Client: A lone glutamate sits in a loop at the edge of a largely hydrophobic patch on my target, a recombinase. What would a nanobody need in order to bind there?

The target sequence is: MTLHNSTGKATKAQQARFERIKEIGCICCLKTLYVYEPPEIHHITDCGRRRGHDYTIGLCPWHHRGVSILPVQMAELAMGPSLARGAKPFRAHWGTDDELLAEQNRLIGVAA

The starting nanobody is: QVQLVETGGGLVQAGGSLRLSCAASGNISNIIAMGWFRQAPGKQRELVAAINSRGGTAYADSVKGRFTISRDNTKGSVYLQMNSLKPEDTAVYYCAAYIKRRGGRSEEYWGRGTQVTVSS

Consultant: Every structure and outcome I describe is a computer prediction, with no laboratory measurement behind it. Numbering runs sequentially along each chain, with no antibody scheme. The starting design has no reliable placement on the target, and it serves as the current lead until a variant beats it.

Client: Take the nanobody with arginine in place of Gly35 in CDR1 and glycine in place of Glu108 in CDR3. Is complex formation favoured or disfavoured?

Consultant: Neither original residue has a known partner. Formation is predicted to be disfavoured. The variant has no dependable pose either, so contacts cannot explain the decline.

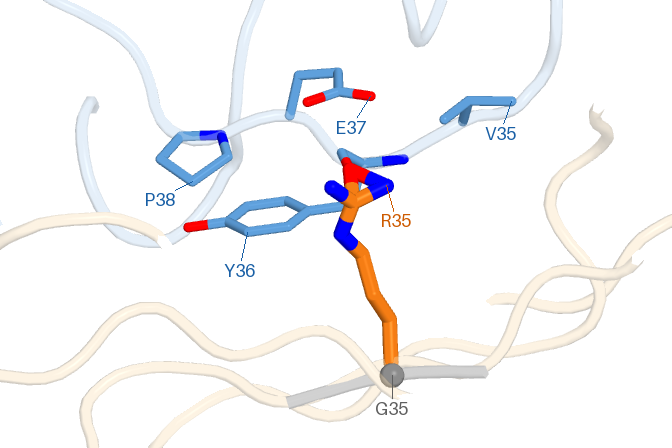
Arginine in place of Gly35 near the target's Val35, Tyr36, Glu37 and Pro38, with the old binder laid onto the new pose (old side chain gray, new one orange, target residues blue). These views use one predicted model apiece and draw its polar contacts as dashes; the text counts only contacts that most of the models share.

Client: Is weaker binding predicted with proline in place of Arg105, in CDR3?

Consultant: Arg105 has no assignable contacts. No, comparable binding is expected, so the lead stays. Proline removes a charge and restricts the backbone, but the placement remains unresolved.

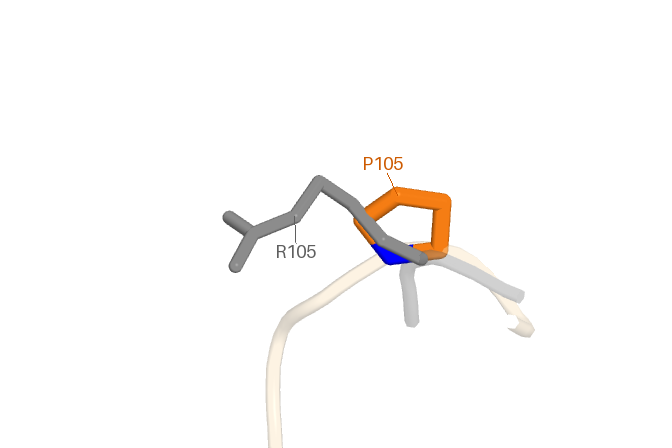
Proline in place of Arg105, with no target residue near enough to draw.

Client: Does arginine in place of Ile32 in CDR1, with asparagine in place of Gly56 in CDR2, do anything to binding?

Consultant: Again, the old contacts are unknown. The pair weakens predicted binding and is dropped. Trading a hydrophobic side chain for a charge may be costly, but without a trustworthy pose that is a guess.

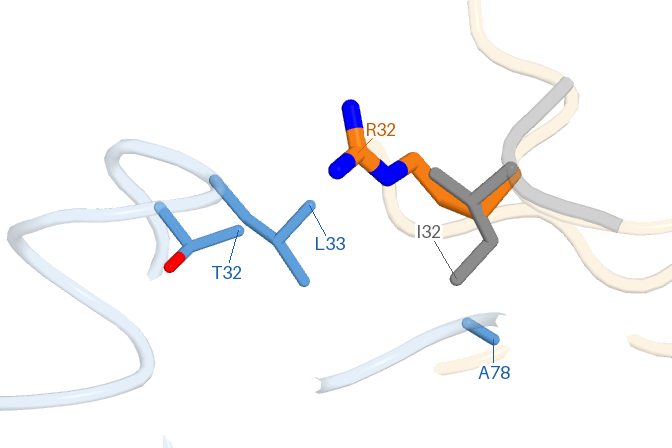
Arginine in place of Ile32 near the target's Thr32, Leu33 and Ala78, with the old binder laid onto the new pose.

Client: Should I expect a boost from valine in place of Ala33 in CDR1 and arginine in place of Gly104 in CDR3?

Consultant: Neither has a defined partner beforehand. Yes, a boost is predicted, and this variant becomes the current lead. A credible pose emerges, with the binder's Val33 against the target's Met74 and Ala78, while Arg104 just grazes the target's Tyr36. Valine's extra methyl groups plausibly fill space on that nonpolar helix, though the two substitutions cannot be credited separately.

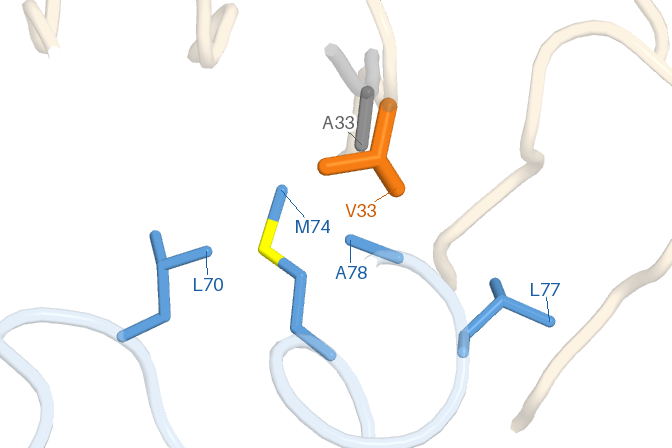
Valine in place of Ala33, with the target's Leu70, Met74, Leu77 and Ala78.

Client: Would leucine in place of Ile51 in CDR2 and tryptophan in place of Tyr98 in CDR3 leave it binding any differently?

Consultant: Ile51 brushes the target's Leu77, and Tyr98 rests on its Ile69 and Leu70. Yes, the variant is expected to bind more weakly, and we keep the lead. The pose becomes uncertain. Tryptophan's double ring may be too broad for that spot, although the leucine could contribute.

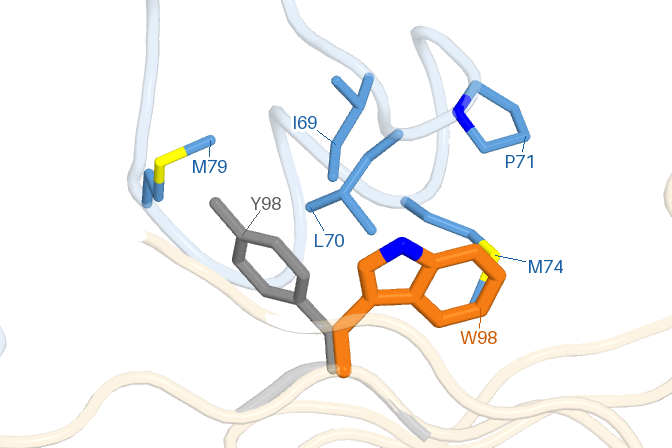
Tryptophan in place of Tyr98, with the target's Ile69, Leu70, Pro71, Met74 and Met79.

Client: What happens if we go with isoleucine in place of Val33 and lysine in place of Gly35, both in CDR1?

Consultant: The binder's Val33 sits against the target's Met74 and Ala78, and its Gly35 lightly touches Met74. Predicted binding gets much weaker, so neither is kept. No reliable pose survives. Both add bulk near the same methionine, and lysine adds charge, so crowding or an unpaired charge is a reasonable suspicion.

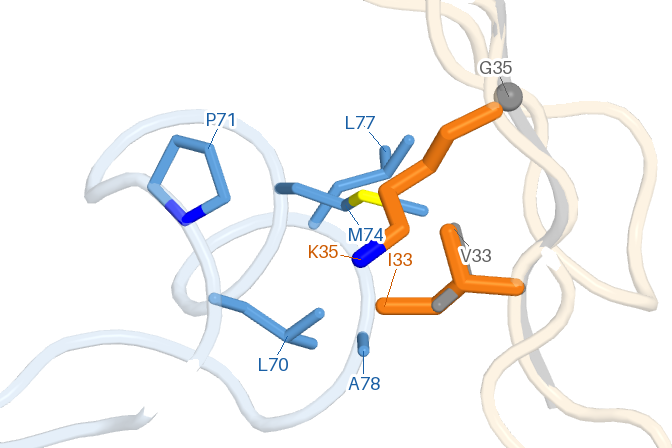
Isoleucine in place of Val33 and lysine in place of Gly35 near the target's Leu70, Pro71, Met74, Leu77 and Ala78, with the variant laid onto the earlier design's pose.

Client: Is complex formation favoured or disfavoured by leucine in place of Glu108?

Consultant: That CDR3 glutamate lies against the target's Ile69. Formation is strongly favoured in the prediction, making this the current lead. Leu108 settles onto the target's Leu70. This lone substitution suggests that the hydrophobic loop suits a hydrocarbon neighbour better than a carboxylate, which must shed water with no countercharge there to compensate.

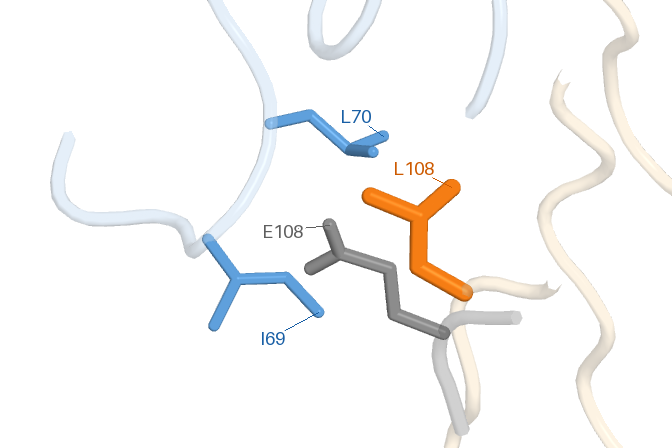
Leucine in place of Glu108, with the target's Ile69 and Leu70.

Client: Would one expect poorer binding with leucine in place of Arg54, in CDR2?

Consultant: Arg54 makes no lasting contact with the target. No, similar binding is predicted, and arginine stays. Leucine finds no steady partner either, so it presumably has nothing to bury itself against.

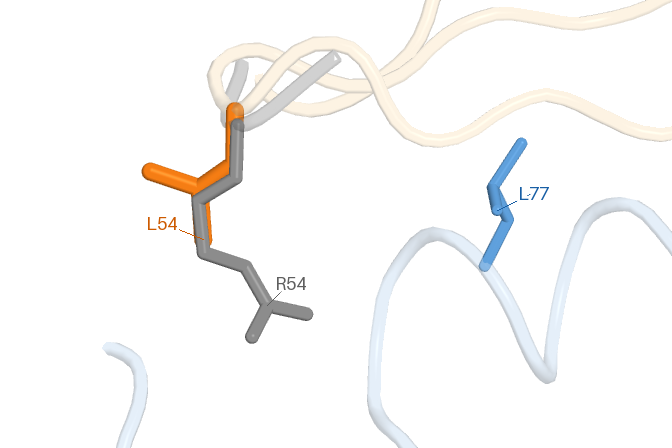
Leucine in place of Arg54, with the target's Leu77.

Client: Does proline in place of Gly35, together with lysine in place of Tyr98, do anything to binding?

Consultant: The binder's Gly35 skims the target's Met74, while Tyr98 covers the target's Ile69 and Leu70. Yes, they weaken it sharply in the model, and both are discarded. The placement is no longer dependable. Proline could distort the strand, and lysine puts a charge where a ring met hydrophobic residues. Either might be enough.

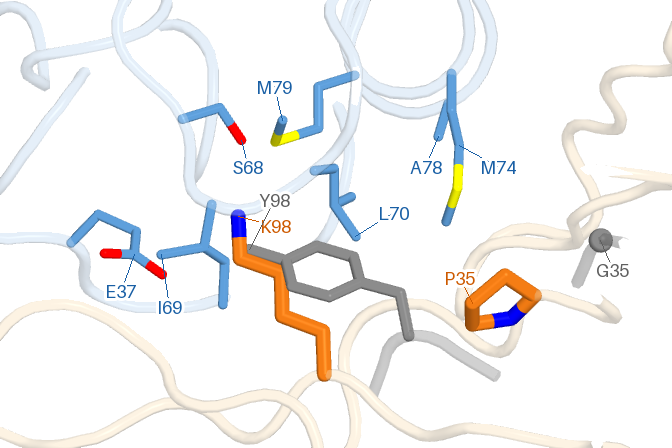
Lysine in place of Tyr98 and proline in place of Gly35, with the target's Glu37, Ser68, Ile69, Leu70, Met74, Ala78 and Met79.

Client: Should I expect a boost from alanine in place of Arg102 and tyrosine in place of Leu108, both in CDR3?

Consultant: Arg102 makes glancing contact with the target's Val35, and Leu108 leans on its Leu70. No, expect a decline, leaving the lead unchanged. Ala102 has no steady contact, while Tyr108 reaches both Ile69 and Leu70 on the target. Wider contact does not guarantee a better fit: the ring may suit the loop less well, or losing arginine may be the cost.

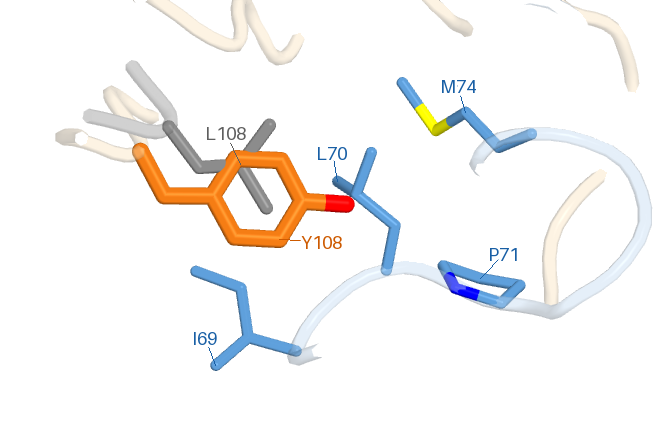
Tyrosine in place of Leu108, with the target's Ile69, Leu70, Pro71 and Met74.

Client: Would valine in place of Ile51 and methionine in place of Lys100 make it bind any differently?

Consultant: Ile51 only brushes the target's Leu77. Lys100, in CDR3, lies along the target's Leu33, Val35 and Met79 and forms a salt bridge with Glu37, the glutamate you mentioned. Predicted binding is essentially no different, so the lead stands. Val51 keeps the light touch, and Met100 packs against the target's Leu33, Val35 and Glu37 without the salt bridge. A long, flexible chain may matter more here than its charge.

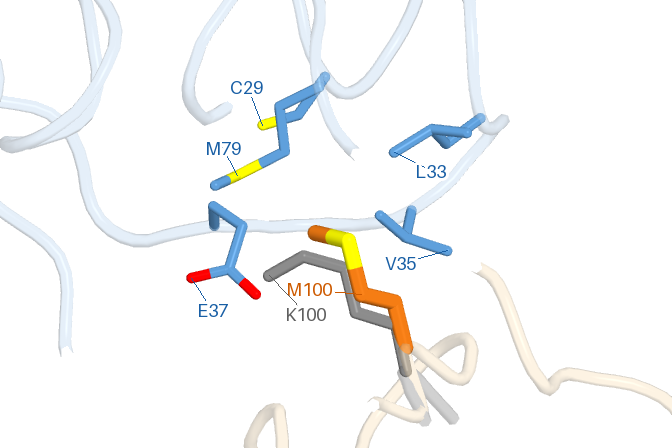
Methionine in place of Lys100, with the target's Cys29, Leu33, Val35, Glu37 and Met79.

Client: What happens with tyrosine in place of Val33 and tyrosine in place of Lys100?

Consultant: The binder's Val33 now nestles among the target's Met74, Leu77 and Ala78, and Lys100 has the contacts just described. Modelled binding gets far weaker, and the pair is set aside. The pose turns unreliable. Rigid rings probably overfill one or both spaces, but I cannot tell which.

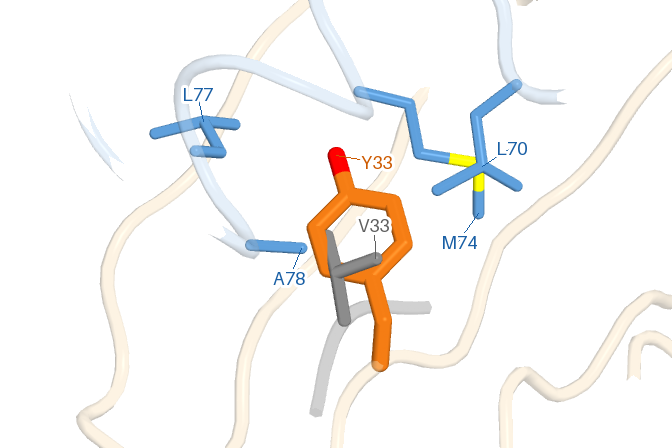
Tyrosine in place of Val33, with the target's Leu70, Met74, Leu77 and Ala78.

Client: Is complex formation favoured or disfavoured by leucine in place of Ile32?

Consultant: The binder's Ile32 contacts the target's Leu33 and Ala78. Neither; predicted formation is about the same, and isoleucine remains. Leucine meets the same partners, suggesting that hydrophobic volume matters more here than where the chain branches.

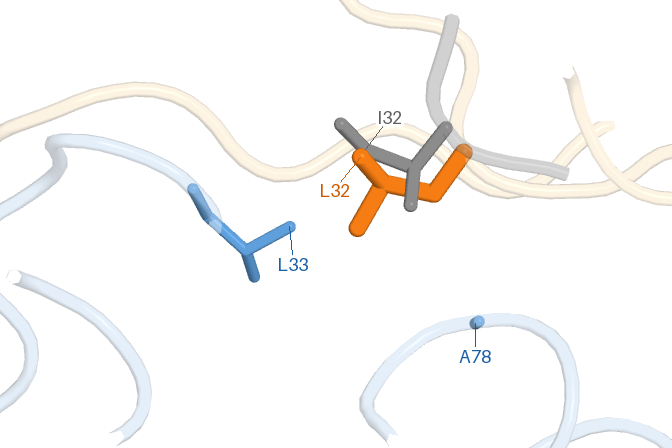
Leucine in place of Ile32, with the target's Leu33 and Ala78.

Client: Is the variant with phenylalanine in place of Tyr98 predicted to bind less well than the current lead?

Consultant: The tyrosine rests on the target's Ile69 and Leu70. No, comparable binding is expected, so we retain it. Phenylalanine keeps both partners and also reaches the target's Ala78. The ring appears to do the work, with the hydroxyl dispensable.

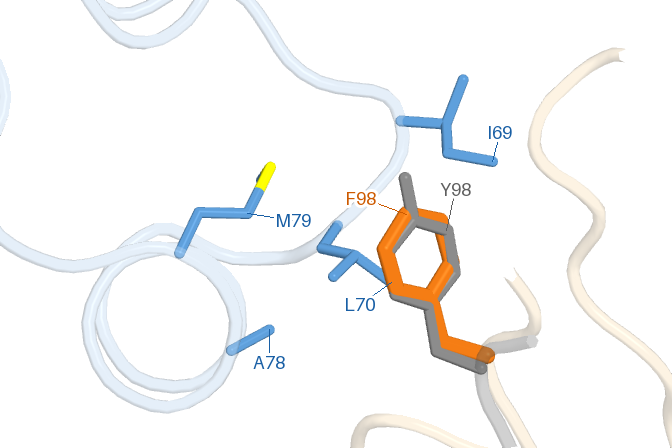
Phenylalanine in place of Tyr98, with the target's Ile69, Leu70, Ala78 and Met79.

Client: Does leucine in place of Asn30 in CDR1, with valine in place of Ala58 in CDR2, do anything to binding?

Consultant: Asn30 has no persistent partner, and Ala58 grazes the target's Gln73 and Leu77. Yes, the pair is predicted to strengthen binding, and it becomes the current lead. Val58 presses against Leu77, while Leu30 lightly meets the target's Leu33 and Val35. Elsewhere, the binder's Lys100 gains a hydrogen bond to the backbone of the target's Tyr36 and loses contact with Leu33. The backbone of the binder's Tyr59 also loses its hydrogen bond to Gln73. Fuller hydrophobic coverage may explain the gain, but neither substitution is isolated.

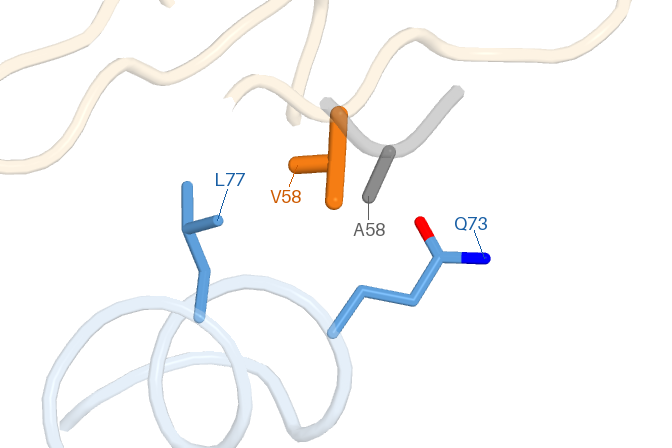
Valine in place of Ala58, with the target's Gln73 and Leu77.

Client: Should I expect a boost from aspartate in place of Gly56?

Consultant: This CDR2 glycine only skims the target's Leu77. No, expect no real change, and the lead holds. Aspartate makes the same faint contact, probably leaving its charge in water at the rim.

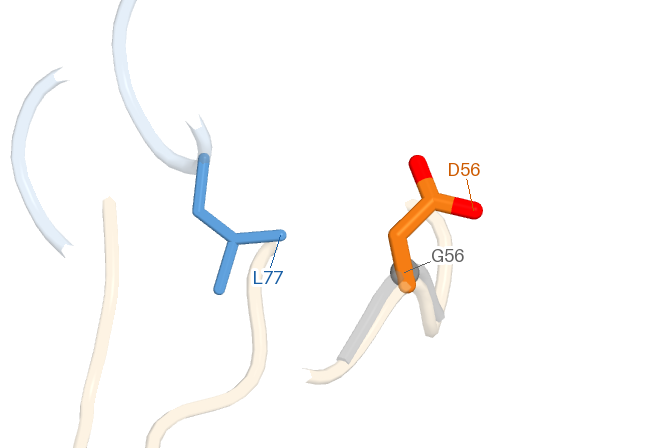
Aspartate in place of Gly56, with the target's Leu77.

Client: Which design comes out best, then?

Consultant: The one that adds Leu30, Val33, Val58, Arg104 and Leu108 to the starting nanobody. Its interface is modelled with confidence, and it is predicted to bind far better than the start.

Its sequence is: QVQLVETGGGLVQAGGSLRLSCAASGNISLIIVMGWFRQAPGKQRELVAAINSRGGTVYADSVKGRFTISRDNTKGSVYLQMNSLKPEDTAVYYCAAYIKRRGRRSELYWGRGTQVTVSS

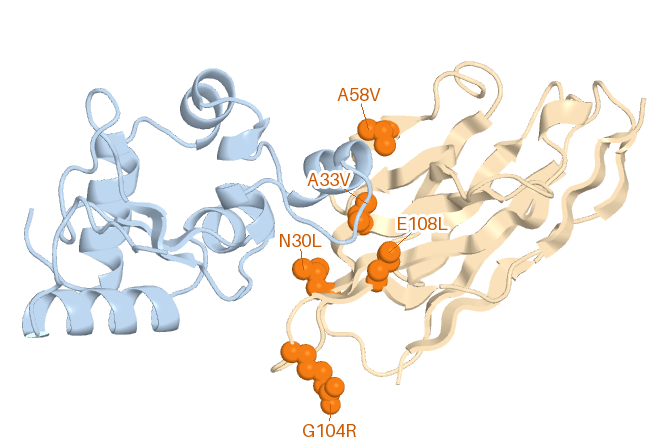
The whole final complex, with the target pale blue, the binder pale orange and side chains that differ from the start shown as orange spheres.

Client: So what does this target want from a binder?

Consultant: The predictions favour closely fitted hydrophobic side chains. On the target's helices, Met74 is surrounded by the binder's Val33, Phe37, Leu47 and Ala50. Leu77 takes the binder's Val58, plus a hydrogen bond from Asn52 to its backbone. The target's Leu33 and Ala78 accept isoleucine or leucine at binder position 32. Its Ile69 and Leu70 suit tyrosine or phenylalanine at position 98 and leucine at 108, the clearest single gain.

At the polar edge, the target's Glu37 pairs with the binder's Lys100 and hydrogen bonds with Ser106, although methionine appears tolerable at 100.

The predictions argue against glutamate at binder position 108. More tentatively, since these come from paired substitutions, they discourage anything larger than valine at 33, replacing glycine at 35, arginine at 32, tryptophan or lysine at 98, and tyrosine at 100 or 108.